Substitutions in a nanobody designed against translation initiation factor IF-1

Target, translation initiation factor IF-1: MKGNRKRKRKDITRENTRQESLESTKDSAIRVPGIALESLPGNLFTVELTENGHKVVAYLAGKMMKHKIWVLPGDQVTVELSPYDLSRGRIIWRKPEK

Starting nanobody: QVQLVESGGGLVQAGGSLRLSCAASGRTDSIFLMGWFRQAPGKEREFVAVVYVGSGSTDYAHSVKGRFTISRDNAKNTVYLQMNSLKPEDTAVYYCAVALKDARRGKWQYWGQGTQVTVSS

This is the structural model for those sequences.
């Protein structure tokens, strides 16, 4: 069993647009600073929140991927936490390198 | 343990203002977030505002941004919600909530009993 989903999907843009629209109309978010610790499978990251040491799992926001803004371990980031699930978030910003 | 006591709810006409207070007592040294949620009859509880303990950063639900202000008095372990330009759709029971740094992740661990806010036309 497996676990591979077969996709014939080539209209990814339509799904991304719909997802962004839904996020835009209902996003209530807690924005906190953090440091990316490690990359995880599925374009996820472990992020340590700098003010309290709490660790969360976060994914890159679509805007960052669209603008090819990548995150590496050690990068300073801003994470949007869901107030309904504080263990998960979305990376919406990365501090530019000097 | 953290205990939360809300106050300041009441009846107010549309366009008016109220200030809610939430006093925290007990083991308050591990608080990561303090916030407000609300629940109208027949609806799910929804996020209103949060303050990040430490930096003092705040954030708000889109529906209240610009009208509500959350603030915190560190000396009293008290969080406030100043609600201005109130609308009938703001009518709800308002709950104070706390998330701890070192407790179960993903959840707000302590909640107050709620204070009713009613906004009439």

The site on the target comprised strand residues A29, I30, R31, V32, L49, H54, V56 and L81 and loop residues E51, N52, P83, Y84, L86 and S87. The starting binder met the target through all three complementarity-determining regions (CDRs), and its framework residues F37 and F47 rested against target P83 and Y84. Residues were numbered sequentially along each chain, without an antibody numbering scheme. All complexes were computer models, and every binding outcome was a prediction drawn from them rather than a measurement. Each variant was made from the best design to that point, termed the current lead, and compared with it.

The first variant carried F32W in CDR1, where the original phenylalanine lay against target N52. Following this substitution, predicted binding was enhanced, and the variant became the current lead. W32 contacted target L49 and L81, while binder W108 gained a contact with target I30. The larger indole ring probably reached a hydrophobic patch that the phenyl ring had left uncovered.

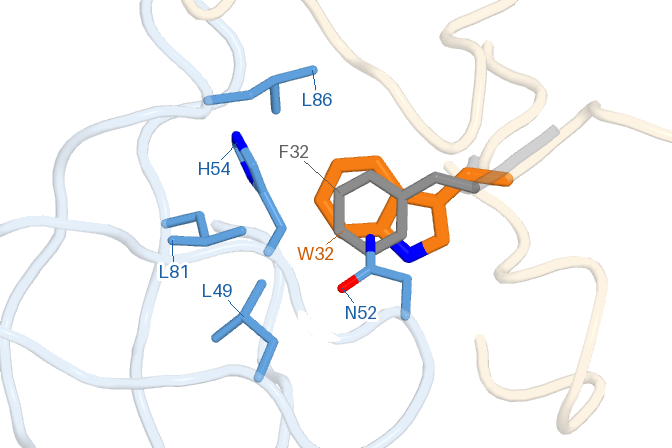
F32W is shown with target L49, N52 and L81, with the old side chain in gray, the new one in orange and target residues in blue. Each close-up shows one of several predicted models, with close polar atoms joined by dashes; the text follows the consensus of the predictions, so the two can differ.

The binder was next changed by W32L, replacing the tryptophan that lay on target L49 and L81. What followed was a large predicted impairment, and W32 was kept. The variant could not be placed reliably on the target, so its contacts were unknown. Leucine is also hydrophobic, which suggested that the position needed the reach or flat surface of the indole as well.

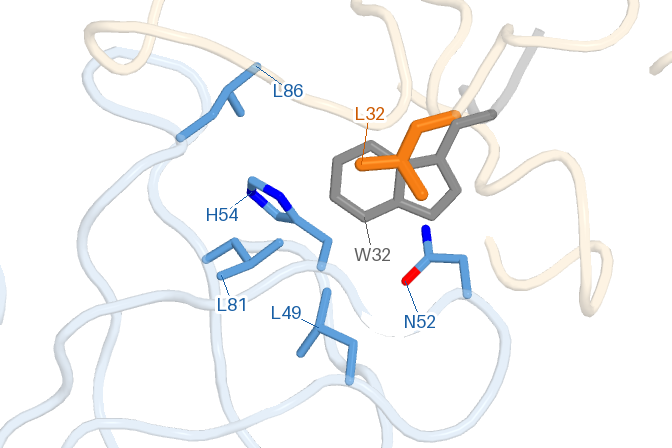
W32L is shown near target L49, N52 and L81.

In CDR3, G106H added a side chain to a glycine whose backbone formed a hydrogen bond with the backbone of target L86. The prediction was that binding stayed about level, and the substitution was not adopted. H106 touched target H54, L86 and S87 and hydrogen-bonded to the K55 backbone. Binder W32 gained a hydrogen bond to target E51, and binder Y52 exchanged E51 for I30 and the R31 backbone. These gains may have been offset by the loss of the glycine's hydrogen bond and of the contact between binder L33 and target L86.

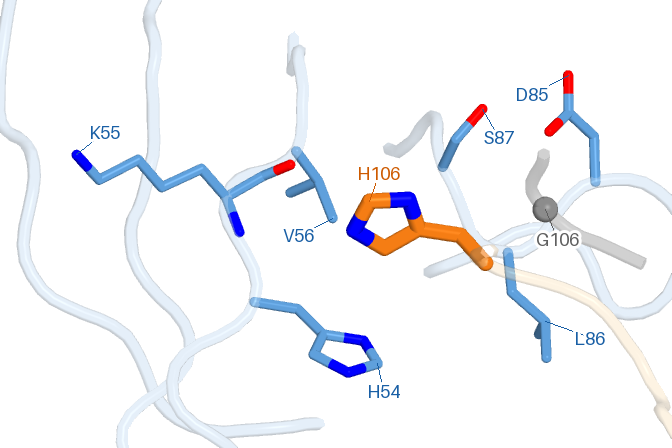
G106H is shown with target H54, K55, L86 and S87.

L33E put a carboxylate in CDR1 in place of a leucine that contacted target I30 and L86. In the current lead, this substitution appeared strongly unfavorable to predicted binding, and it was discarded. Modeling gave no dependable arrangement of the complex. A likely reason was the cost of stripping water from a charged group between aliphatic side chains that could not compensate it.

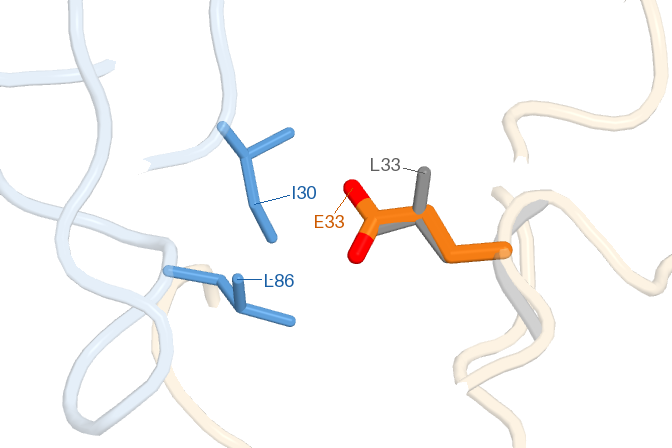
L33E is shown near target I30 and L86, with the variant superimposed on the earlier design's pose.

G106S placed a small polar side chain at the glycine that bonded to the target L86 backbone. Given this substitution, the binder was expected to bind much as before, and the current lead was unchanged. S106 contacted target H54, L86 and S87 and kept a hydrogen bond to the L86 backbone. Binder W32 and Y52 changed partners as they had with histidine, and binder F47 lost contact with target S28. Serine evidently fitted, but perhaps buried too little nonpolar surface to matter.

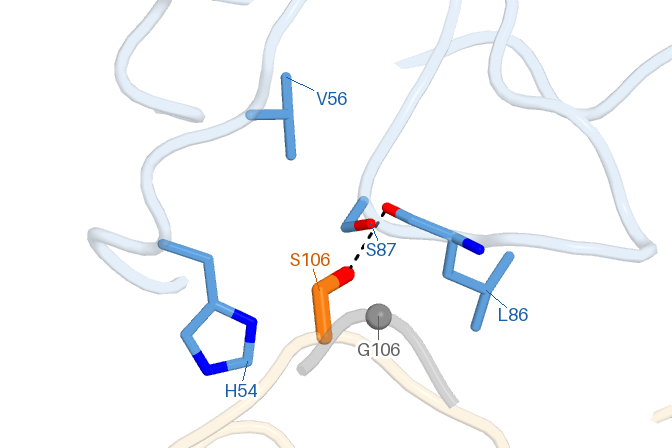
G106S is shown with target H54, L86 and S87, with the old binder superimposed on the new pose.

A103H enlarged a CDR3 alanine that only grazed target H54. The substitution left predicted binding essentially as it was and was not retained. H103 lay against target H54 and L86, so there was room for a ring here. The added contact may have been too peripheral to contribute much.

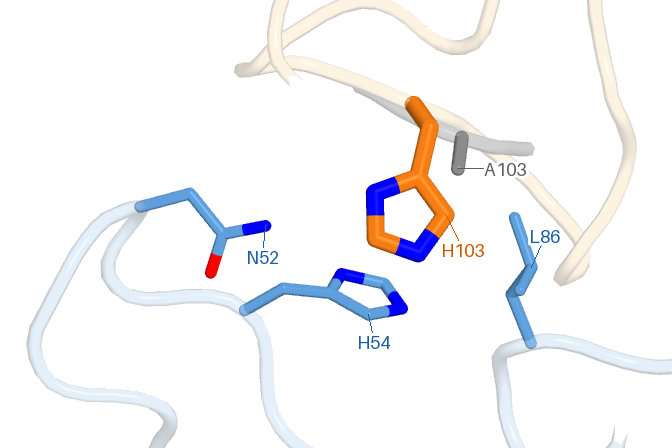
A103H is shown with target N52, H54 and L86.

G106Q introduced a longer polar side chain at the glycine bonded to the backbone of target L86. Following the substitution, predicted binding was largely unaltered, and glycine remained. Q106 contacted target H54 and L86 and formed hydrogen bonds to N52 and the L86 backbone, while the same changes recurred at binder W32 and Y52. Such bonds replace ones that both partners would otherwise make with water, which may explain why they brought no net benefit.

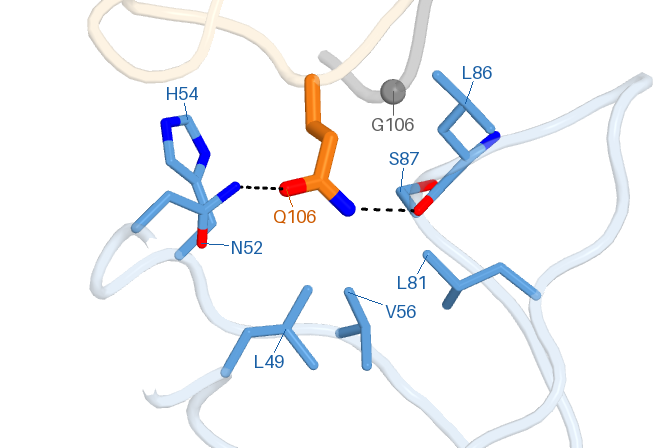
G106Q is shown with target N52, H54 and L86, with the old binder superimposed on the new pose.

The binder was then changed by G106L, which put an aliphatic side chain at the same glycine beside target L86. The computed result was enhanced binding, and this variant became the current lead. L106 sat against target H54 and L86, although the backbone hydrogen bond was gone and binder W32 no longer reached target L81. Histidine, serine and glutamine had touched H54 and L86 without benefit, so the advantage probably came from covering them with a wholly nonpolar group.

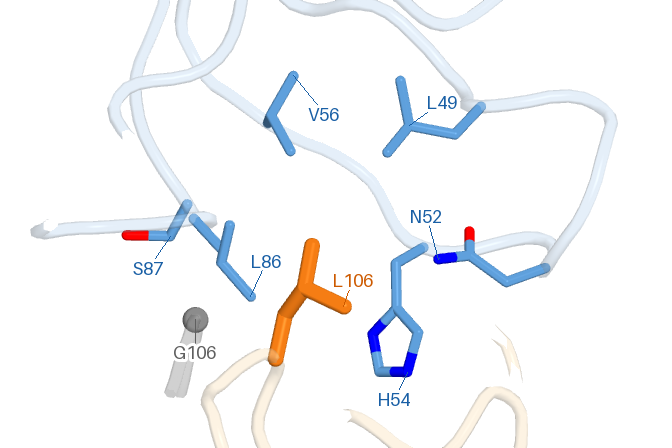
G106L is shown with target H54, V56 and L86, with the old binder superimposed on the new pose.

V50I added a methylene group to a CDR2 valine that contacted target I30. The prediction was that binding went down, and valine was kept. I50 still touched I30, but binder F37 lost target Y84 and binder W108 lost target I30. The extra bulk may have held the target slightly away from these aromatic residues.

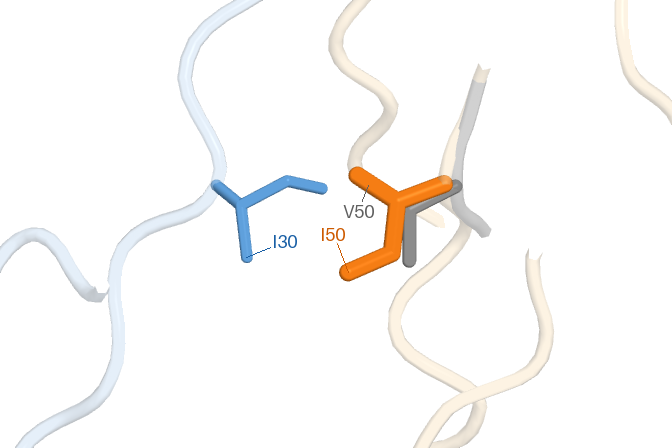
V50I is shown with target I30, with the old binder superimposed on the new pose.

W32L was tested again, now alongside L106. In this lead, the tryptophan contacted target L49 and N52 and hydrogen-bonded to E51. The substitution appeared unfavorable to predicted binding and was not carried forward. This time a complex could be modeled, and L32 only brushed N52. Leucine seemed too short to reach L49, and it had no counterpart to the indole NH for bonding to E51.

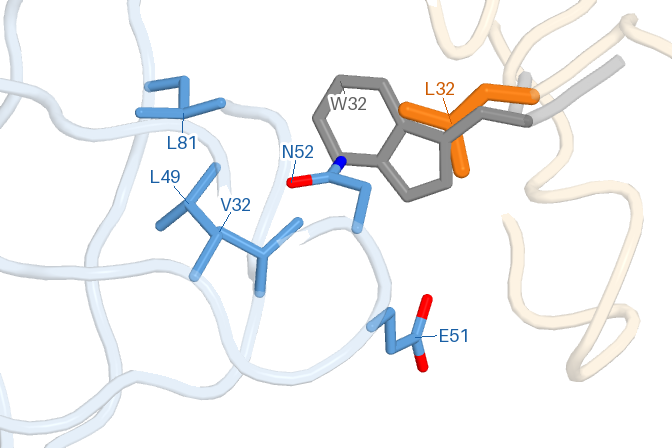
W32L is shown with target L49, E51 and N52.

D59E lengthened a CDR2 aspartate that lay against target A29 and hydrogen-bonded to the R31 backbone. With this substitution, the binder was expected to bind about equally well, and aspartate stayed. E59 kept the A29 contact but not the hydrogen bond. That bond therefore seemed dispensable, at least while a negative charge remained near the positively charged R31.

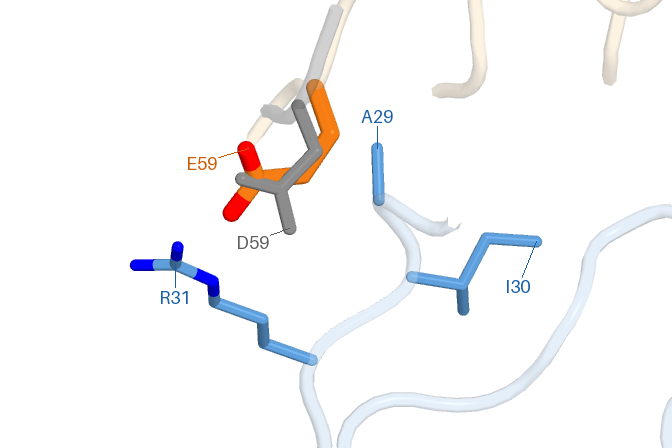
D59E is shown with target A29, I30 and R31.

L106R put a long, charged side chain in place of the leucine that covered target H54 and L86. The substitution weakened predicted binding, and leucine was retained. R106 touched target H54 and S87 and hydrogen-bonded to the K55 backbone, but neither it nor binder L33 contacted target L86. The polar bond probably could not make up for the lost hydrophobic packing, in keeping with the earlier polar substitutions, none of which had matched the gain from leucine.

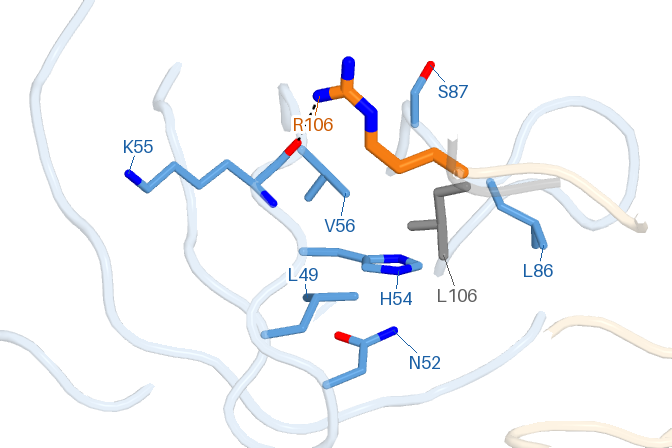
L106R is shown with target H54, K55, L86 and S87.

D59N removed the charge but kept the shape of the aspartate that contacted target A29 and the R31 backbone. Following this substitution, predicted binding was reduced, and the current lead stood. N59 made only glancing contact with target S28, A29 and I30. Glutamate had also lost the backbone hydrogen bond yet was tolerated, so the negative charge was the more likely requirement.

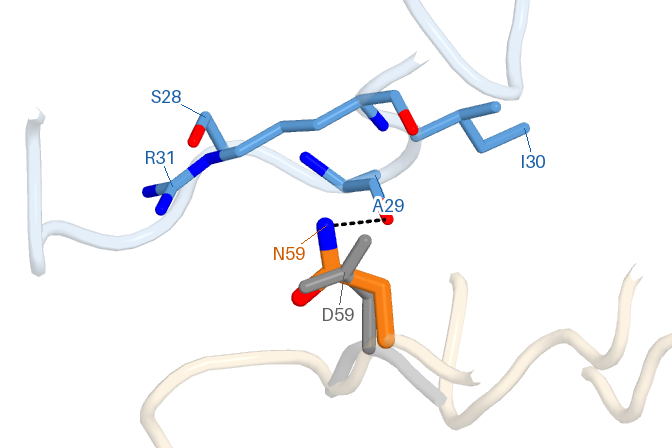
D59N is shown with target S28, A29, I30 and R31.

The binder was changed by K107M in CDR3, at a lysine that scarcely reached target L86. No net effect on binding was predicted, and the substitution was not adopted. M107 was just as marginal to L86. The side chain apparently lay too far from the interface for its charge or hydrophobicity to count.

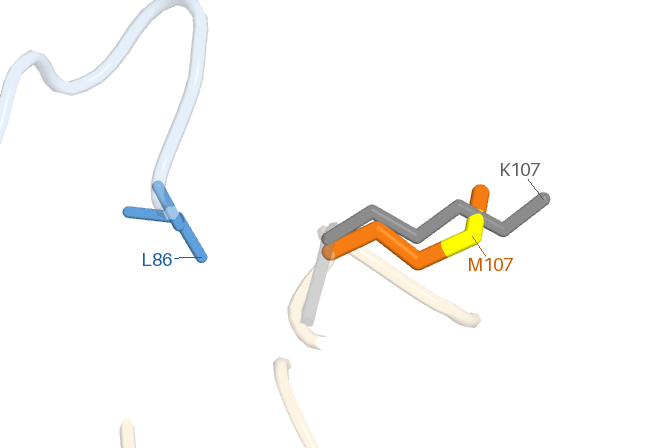
K107M is shown with target L86.

V50Y placed a large aromatic residue at the valine next to target I30. The prediction was that binding fell, and V50 remained. Y50 kept the I30 contact and added a hydrogen bond to the target R31 backbone, so the contacts alone did not explain the decline. Together with V50I, the result suggested limited room for anything larger than valine.

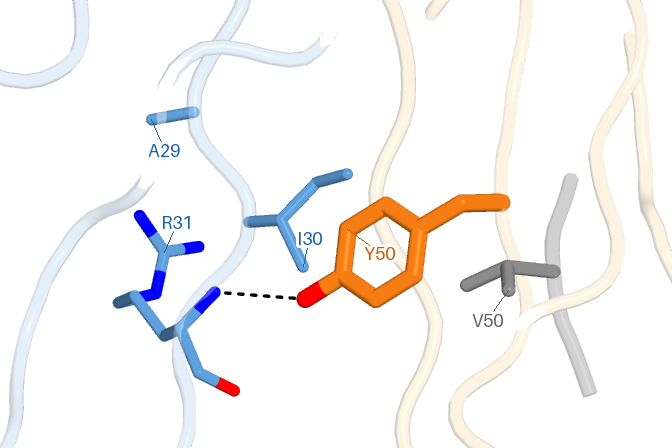
V50Y is shown with target A29, I30 and R31.

Y52I replaced a CDR2 tyrosine that, in the current lead, contacted target I30, R31 and V32 and hydrogen-bonded to the R31 backbone. The substitution appeared favorable to predicted binding, and the variant became the current lead. I52 itself made only light contact with target R31, V32 and E51. However, binder W32 regained target L81, and binder D59 gained target I30 and now formed a salt bridge with R31. The benefit was probably indirect, with removal of the bulky ring allowing other residues to settle more closely.

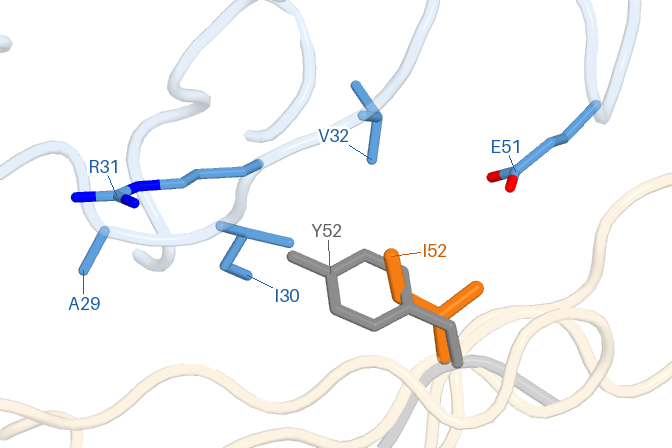
Y52I is shown with target I30, R31, V32 and E51.

W108V shortened a CDR3 tryptophan that contacted target I30 and L86 and hydrogen-bonded to the P83 backbone. Given this substitution, the binder was expected to bind less well, and tryptophan was kept. V108 retained only a faint contact with L86. Valine could neither span the hydrophobic surface nor donate a side-chain hydrogen bond, and either loss may have contributed.

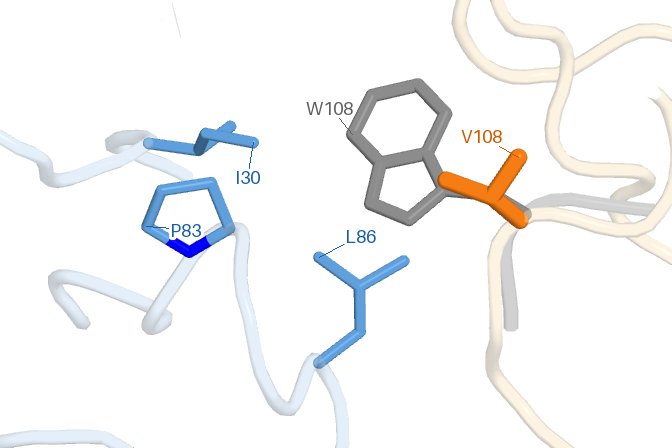
W108V is shown with target I30, P83 and L86.

D59L put a nonpolar residue at the aspartate, which in this lead contacted target A29, I30 and R31 and held R31 by both a salt bridge and a hydrogen bond to its backbone. The substitution greatly weakened predicted binding and was discarded. L59 lay against target S28, A29 and I30 but no longer engaged R31. Binder F37 also lost target Y84, and binder W108 lost target I30. As with asparagine, loss of the charge was a likely cause, here apparently compounded by looser packing elsewhere.

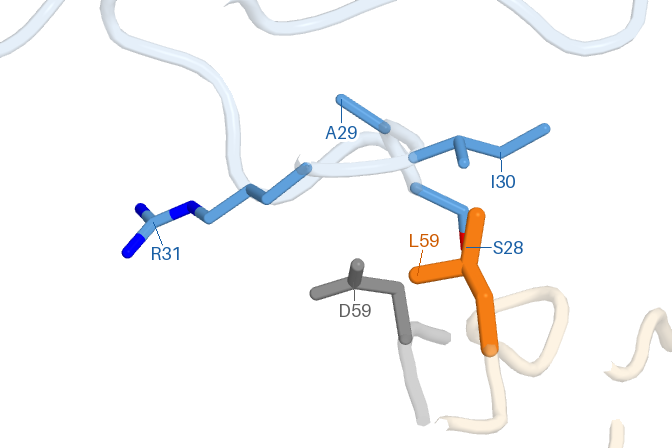
D59L is shown with target S28, A29, I30 and R31.

The best design overall carried F32W/Y52I/G106L. It was predicted to bind far better than the starting nanobody, and its interface was modeled with confidence.

Final nanobody: QVQLVESGGGLVQAGGSLRLSCAASGRTDSIWLMGWFRQAPGKEREFVAVVIVGSGSTDYAHSVKGRFTISRDNAKNTVYLQMNSLKPEDTAVYYCAVALKDARRLKWQYWGQGTQVTVSS

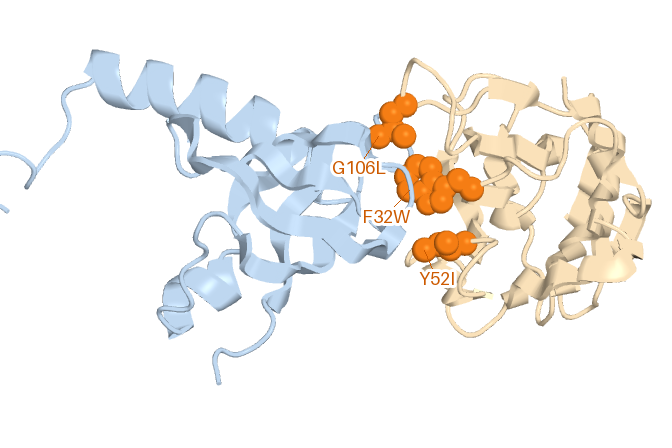
The whole final complex is shown with the target in pale blue, the binder in pale orange and the side chains that differ from the start as orange spheres.

Overall, the predictions favored a binder that covered the target's hydrophobic residues with well-fitted side chains and placed an acid beside target R31. Tryptophan was preferred at binder position 32, where it reached target L49 and L81 and bonded to E51, and at position 108, where it spanned target I30 and L86 and bonded to the P83 backbone. Leucine suited positions 33 and 106, around target L86 and H54. Position 59 favored aspartate, with glutamate tolerated in an earlier lead. Restraint in size was favored elsewhere in CDR2, with valine at 50 against target I30 and isoleucine rather than tyrosine at 52. Framework F37 and F47 lay against target P83 and Y84 in the final model but were not varied, and the substitutions at 103 and 107 made little difference. The predictions argued against shrinking either tryptophan, enlarging V50, neutralizing D59, or introducing glutamate at 33 or arginine at 106. Added hydrogen bonds alone were a poor guide to predicted improvement.